The target is a histidine-containing phosphotransfer protein from cotton (Gossypium), or possibly one domain of it. The site is a mostly helical surface that mixes hydrophobic side chains with polar and charged ones.

Target sequence: MYFKDSTAFLETIEEAMKTIPIDSIIVDNILHQLKGSSASVGANKVLKEVNKITRQVLGKGNLEGTKASILKLRKEYDSFKAKLEPYFQANSVAQVK

The starting binder, an antibody Fv: VH: QVQLKESGPGLVAPSQSLSITCTVSGFSLSDSYINWVRQPPGKGLEWLGMIYPDGTTYYNSALKSRLSISKDNSKSQVFLKMNSLHTDDTARYYCAREFFLIMNYWGQGTTLTVSS VL: DIQMTQSPASLSASVGETVTITCRASGNDDDDVAWYQQKQGKSPQLLVYYVEDLKDGVPSRFSGSGSGTQYSLKINSLQPEDFGSYYCQHDDGILVTFGGGTKLEIK

Computed backbone of the complex, before any changes:
Amino acid sequence: MYFKDSTAFLETIEEAMKTIPIDSIIVDNILHQLKGSSASVGANKVLKEVNKITRQVLGKGNLEGTKASILKLRKEYDSFKAKLEPYFQANSVAQVK
Amino acid sequence: QVQLKESGPGLVAPSQSLSITCTVSGFSLSDSYINWVRQPPGKGLEWLGMIYPDGTTYYNSALKSRLSISKDNSKSQVFLKMNSLHTDDTARYYCAREFFLIMNYWGQGTTLTVSS
Amino acid sequence: DIQMTQSPASLSASVGETVTITCRASGNDDDDVAWYQQKQGKSPQLLVYYVEDLKDGVPSRFSGSGSGTQYSLKINSLQPEDFGSYYCQHDDGILVTFGGGTKLEIK
């Protein structure tokens, strides 16, 4: 659930960054959703990268800095997923009537 | 230019229902996050809830059973409804546009008084 | 739900002084903290977002700082227009919480 939805959000923001100028409405929507979901599961390193991207999009940050932050967001997300996704899936199956 | 304006009944009796309308201009509701916030006289800000671009809503857990937020994108209007009013619901009610998790545009607010 | 405990509730200061307002979050440290100013009879206005970023047009005498569960708004060299109420806020995209507020009054 978190990992499936968040992987789709990441793919969407990575694709949105190929458009110049960046569509800030699309980025805002994806960052809103990714922020809320990552906060609820305690993915703190993912959250820090989301905050960096948000600040760069809102501020006068350059395009290279924003692209670098998105690459690091993917890296931190993939690391978190590799460590923890098996536990999330096992825990969700454990609920019984 | 981005503008939000609240309108409501002003005075309502206890146990009745409130309906406040936020009318917006200068942006599209279909792309926007709108929050409702209230402020009792002489007191602080209290978040009530929000509505997402897709119509999904979230509410303050203490008030959730009494609150409903909806919108009409074609009329540029967001609606706050609250049931079972108490005198403690007397406050100034604001709508605010949220962008990148910050409320950077606020309406002027409208006062609701709940009194016999 | 995250709770934001803001202090002090009220503060008296003179023009030219420096003041600091603090906010403590009950749990999460995701740095989604903003600060709002509300002048008497007016709507709140954003000053600082994401802990330390000033909104365009906000004087540099305002600064935000903090991490973890502790956040601060500092106002250097107070001006007459700085008196009013200040609120911290946490917003995680689903739930929003305001601090209790600080009323900054002229001494």

Binder residues carry H: for the heavy chain or L: for the light, numbered sequentially along each; unprefixed residues are the target's. All structures and binding outcomes here are computed, not measured. Each round modifies the working design, the best so far, and the starting Fv has no reliable docking position.

Round 1. Does binding weaken after H:Y52->W/L:D91->N?

Prediction: No, it strengthens. A defined complex appears, with the broad ring of H:W52 in CDR-H2 against H32 and Q33, and L:N91 in CDR-L3 grazing K35. Either substitution could be responsible, and both enter the working design.

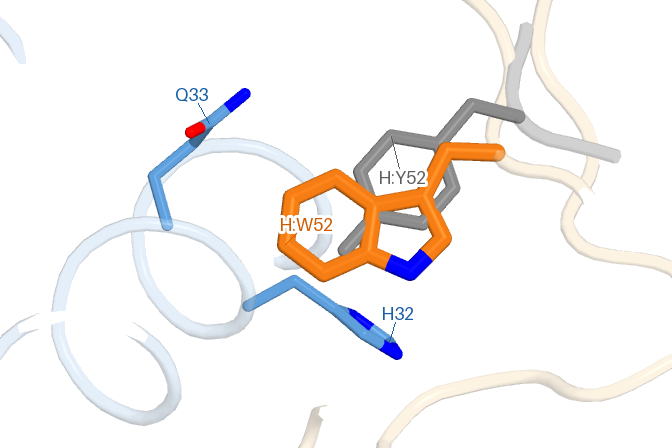
H:Y52->W beside H32 and Q33, with the old side chain gray, the new one orange and target residues blue. Only one of the repeated predictions is pictured each time, with dashes for its possible hydrogen bonds; only those that persist from model to model count as bonds in the text.

Round 2. If the working design acquires H:Y33->E/L:G93->A, which way does binding move?

Prediction: Sharply downward, most likely. H:Y33 in CDR-H1 had hydrogen-bonded to N29 and rested against N29 and H32, while L:G93 only brushed H32. The variant has no dependable pose. Losing the ring is a plausible cause, though the alanine may contribute.

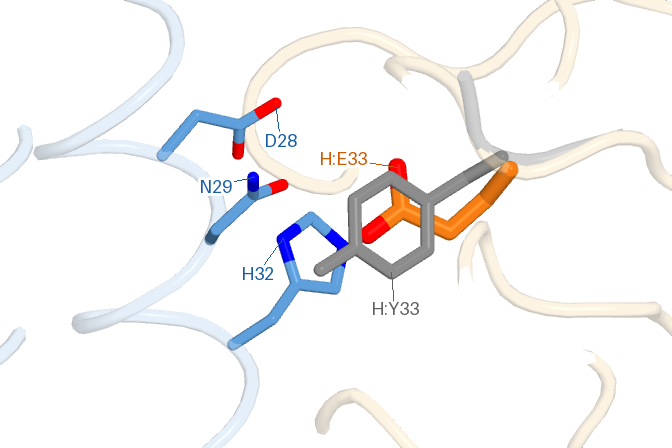
H:Y33->E near D28, N29 and H32, with the variant overlaid on the earlier pose.

Round 3. What does H:D54->G/L:D32->I mean for binding?

Prediction: Reduced binding. The model can no longer place the Fv with confidence. H:D54 had no stable contact, but L:D32 in CDR-L1 formed a salt bridge with K35. Isoleucine cannot pair with that charge, making it the likelier culprit.

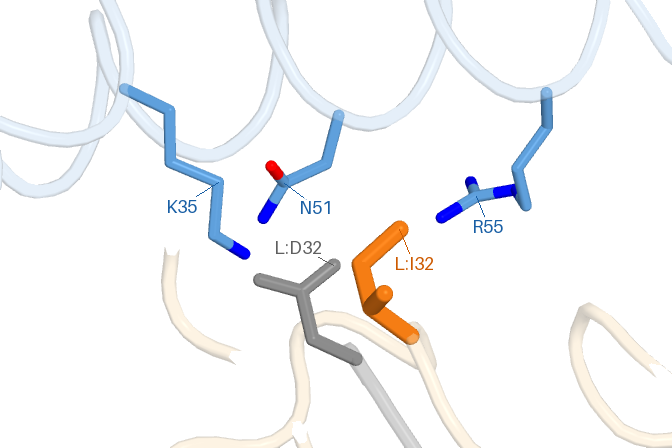
L:D32->I with K35, N51 and R55.

Round 4. Does L:Y50->D make the association less stable?

Prediction: Yes, it becomes less stable. L:Y50 in CDR-L2 lay against T54, R55 and L58, and with aspartate the pose is uncertain. An acid near arginine sounds attractive, but this patch apparently prefers the ring's broad surface.

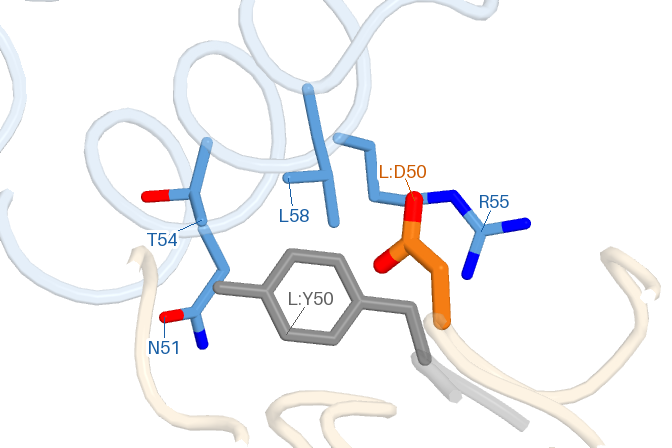
L:Y50->D with N51, T54, R55 and L58.

Round 5. Does H:I102->L/L:V96->W improve binding?

Prediction: Yes, an improvement. In CDR-H3, H:L102 settles against L58, which isoleucine only skimmed, and L:N91 gains a hydrogen bond to K35. Neither residue at L:96 makes steady target contact, so any help from tryptophan is probably indirect. Both substitutions are kept.

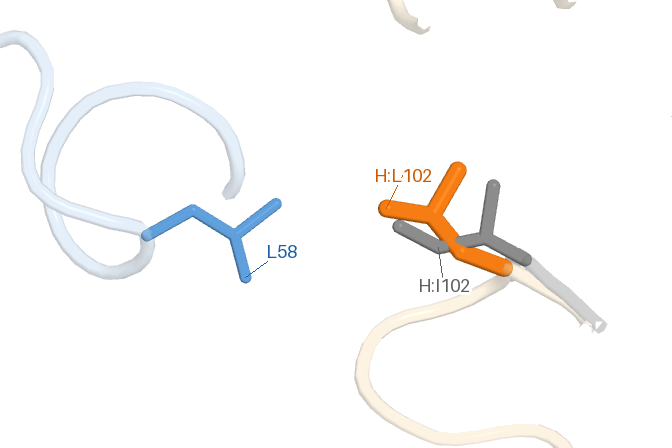
H:I102->L beside L58.

Round 6. How does H:L101->S/L:D53->N affect the favorability of binding?

Prediction: It is essentially unaffected. Serine keeps leucine's contact with K35 but loses H32. L:D53 and neighboring L:E52 both lose their salt bridges to R55, and L:D32 trades its hydrogen bond with N51 for packing. New contacts, L:D30 with L47 and L:Y50 with L58, may compensate. The working design stays as it is.

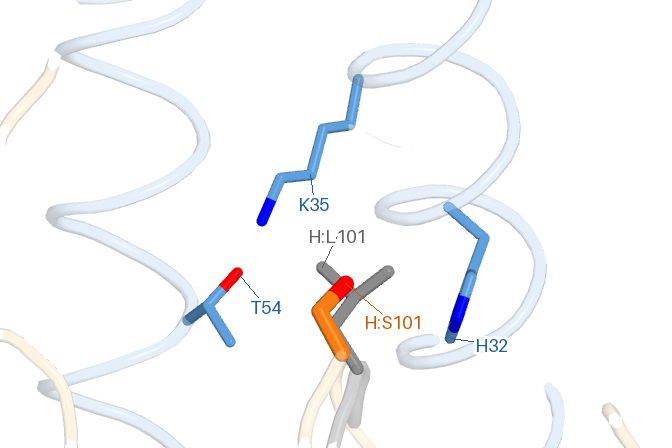
H:L101->S with H32, K35 and T54.

Round 7. Does binding drop after H:Y33->F/L:N91->S?

Prediction: Yes, steeply. No convincing pose remains. Phenylalanine lacks the hydroxyl for bonding to N29, and serine may be too short to reach K35 as L:N91 did. With two hydrogen bonds at stake, the blame cannot be divided.

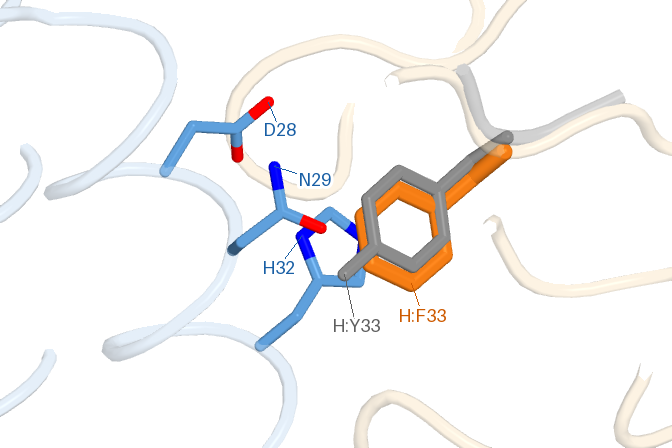
H:Y33->F with D28, N29 and H32.

Round 8. Suppose the design takes on L:I94->R: where does binding go?

Prediction: Upward, most likely. Isoleucine in CDR-L3 made only glancing contact with G36 and S40, whereas arginine lies against G36. Glycine leaves the helix surface open, which may suit a long, flexible side chain. No salt bridge appears for the arginine, which joins the working design.

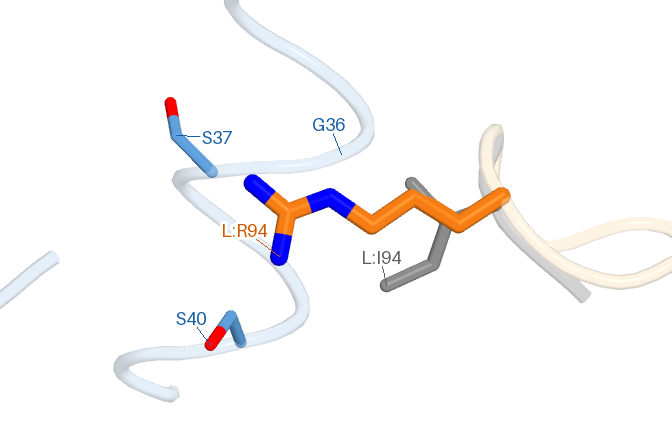
L:I94->R with G36, S37 and S40.

Round 9. What is the consequence of L:D53->N/L:D92->Y for binding?

Prediction: Little change. L:Y92 rests on A39, where aspartate had brushed K35, G36 and A39. Both salt bridges to R55 disappear again, as does the bond from L:D32 to N51. Gains and losses may cancel, and neither substitution is kept.

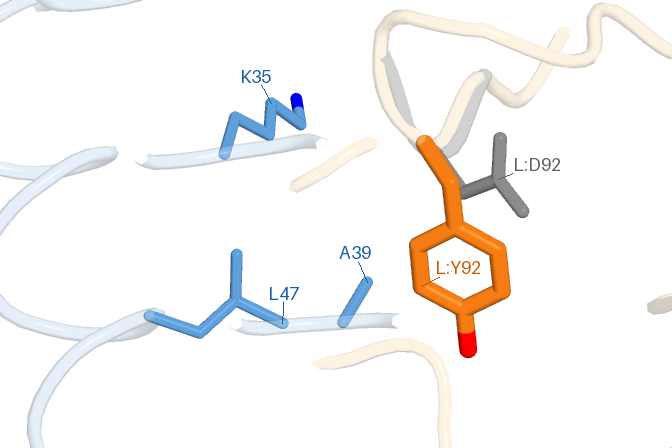
L:D92->Y with K35, A39 and L47.

Round 10. Does H:Y33->L/H:F100->N destabilize the complex?

Prediction: Yes, it is less stable. H:F100 in CDR-H3 had nestled among S24, V27, D28, L31, T54, V57 and L58, its backbone bonded to D28. The variant docks differently: H:N100 touches G61 and hydrogen-bonds to N62, while H:L33 meets R55, leaving tyrosine's partners N29 and H32. Removing two aromatic anchors probably undoes the original fit.

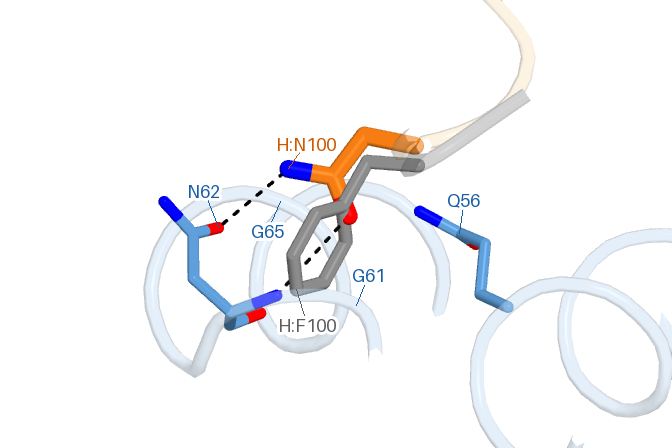
H:F100->N near Q56, G61, N62 and G65, with the old binder overlaid on the new pose.

Round 11. Is H:Y33->S/L:D32->H an improvement in binding?

Prediction: No, a large regression. The docking becomes unreliable. Serine is probably too small to cover tyrosine's contacts with N29 and H32, and histidine lacks the negative charge of L:D32, which had paired with K35 and hydrogen-bonded to N51. Either loss could matter.

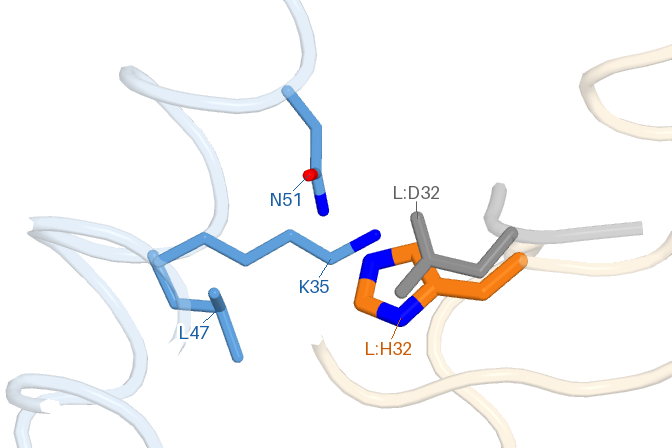
L:D32->H with K35, L47 and N51.

Round 12. What does H:E98->D do to the favorability of binding?

Prediction: It goes up. The shorter acid in CDR-H3 keeps the hydrogen bond to H32 without pressing against it. H:Y33 gains packing on N29 and H:L101 on L31, although L:D32 loses its bond to N51. One less methylene may let the neighbors sit closer. The aspartate is carried forward.

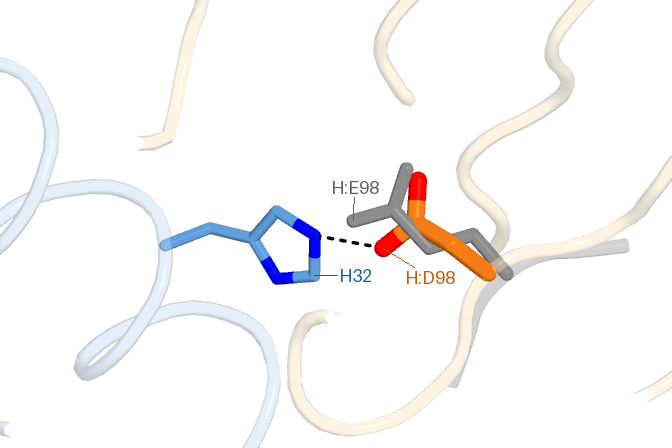
H:E98->D beside H32.

Round 13. Does binding fall with H:L101->S/L:D92->N?

Prediction: No, it stays about level. Serine holds on to K35 but gives up L31 and H32. L:N92 makes firmer contact with A39 than aspartate did, and H:F99 picks up S24, perhaps offsetting the loss. The working design is unchanged.

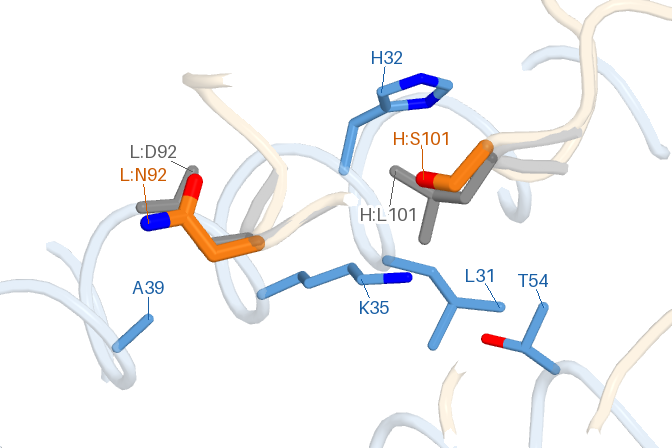
H:L101->S/L:D92->N with L31, H32, K35, A39 and T54.

Round 14. Given H:L101->Y, which direction does binding take?

Prediction: Downward, most likely. Tyrosine still touches H32 and K35 and adds a hydrogen bond to the H32 backbone, while H:F99 again reaches S24. It loses L31, but so did serine without a net penalty, so the trouble may be bulk. Leucine stays.

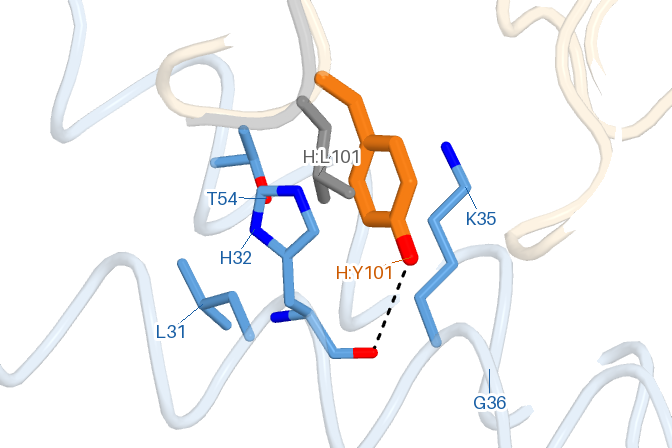
H:L101->Y with L31, H32, K35, G36 and T54.

Round 15. How does binding fare with L:D31->G/L:D53->N?

Prediction: Reduced binding. L:N53 replaces the salt bridge to R55 with a hydrogen bond and packing, and neither residue at L:31 holds a target contact. Since L:D53->N appeared in two neutral variants, glycine may be loosening CDR-L1, but the contacts do not settle it.

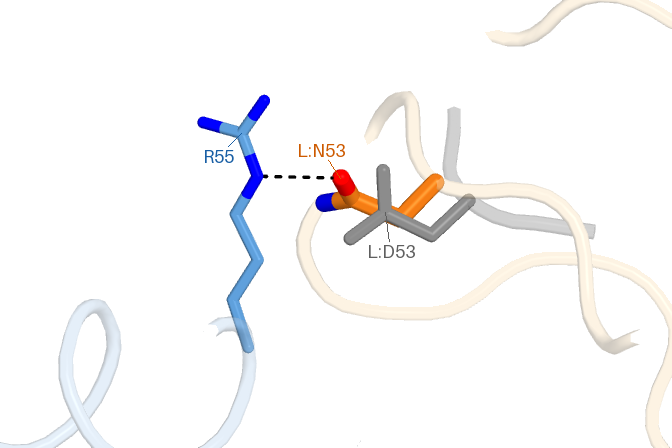
L:D53->N beside R55.

The best design comes from round 12 and carries H:Y52->W/H:E98->D/H:I102->L/L:D91->N/L:I94->R/L:V96->W. It has a confidently modelled interface and is predicted to bind far better than the start.

Its sequence: VH: QVQLKESGPGLVAPSQSLSITCTVSGFSLSDSYINWVRQPPGKGLEWLGMIWPDGTTYYNSALKSRLSISKDNSKSQVFLKMNSLHTDDTARYYCARDFFLLMNYWGQGTTLTVSS VL: DIQMTQSPASLSASVGETVTITCRASGNDDDDVAWYQQKQGKSPQLLVYYVEDLKDGVPSRFSGSGSGTQYSLKINSLQPEDFGSYYCQHNDGRLWTFGGGTKLEIK

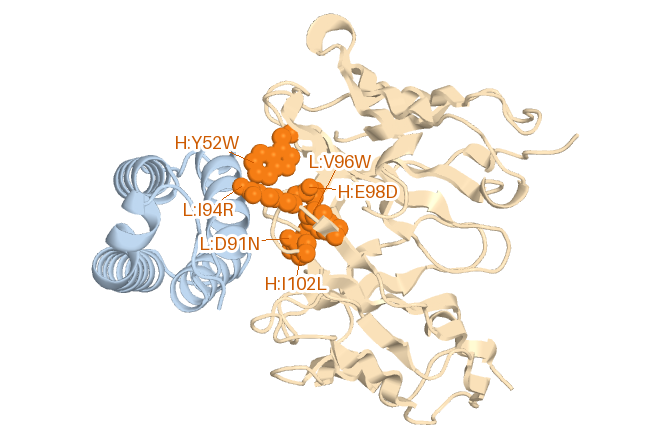
The whole final complex, with the target pale blue, the binder pale orange and side chains that differ from the start as orange spheres.

For this target, the predictions favor hydrophobic cover for the patch around V27, L31, V57 and L58, supplied by phenylalanine at H:100 with leucines at H:101 and H:102. Aromatic rings flank it: H:Y33 on N29 and H32, H:W52 on Q33, and L:Y50 on N51, T54 and R55. A short acid at H:98 suits H32, and arginine at L:94 suits the surface at G36.

The target's positive charges are met by polar partners: L:D32 and L:N91 at K35, L:E52 and L:D53 at R55, and L:D56 at K60. The R55 salt bridges look negotiable, as do the side chain at L:92 and a smaller residue at H:101.

The predictions argue against aspartate at L:50 and tyrosine at H:101. They also discourage replacing H:Y33, H:F100 or L:D32, since every variant that does so fares worse, although none of the three is changed alone.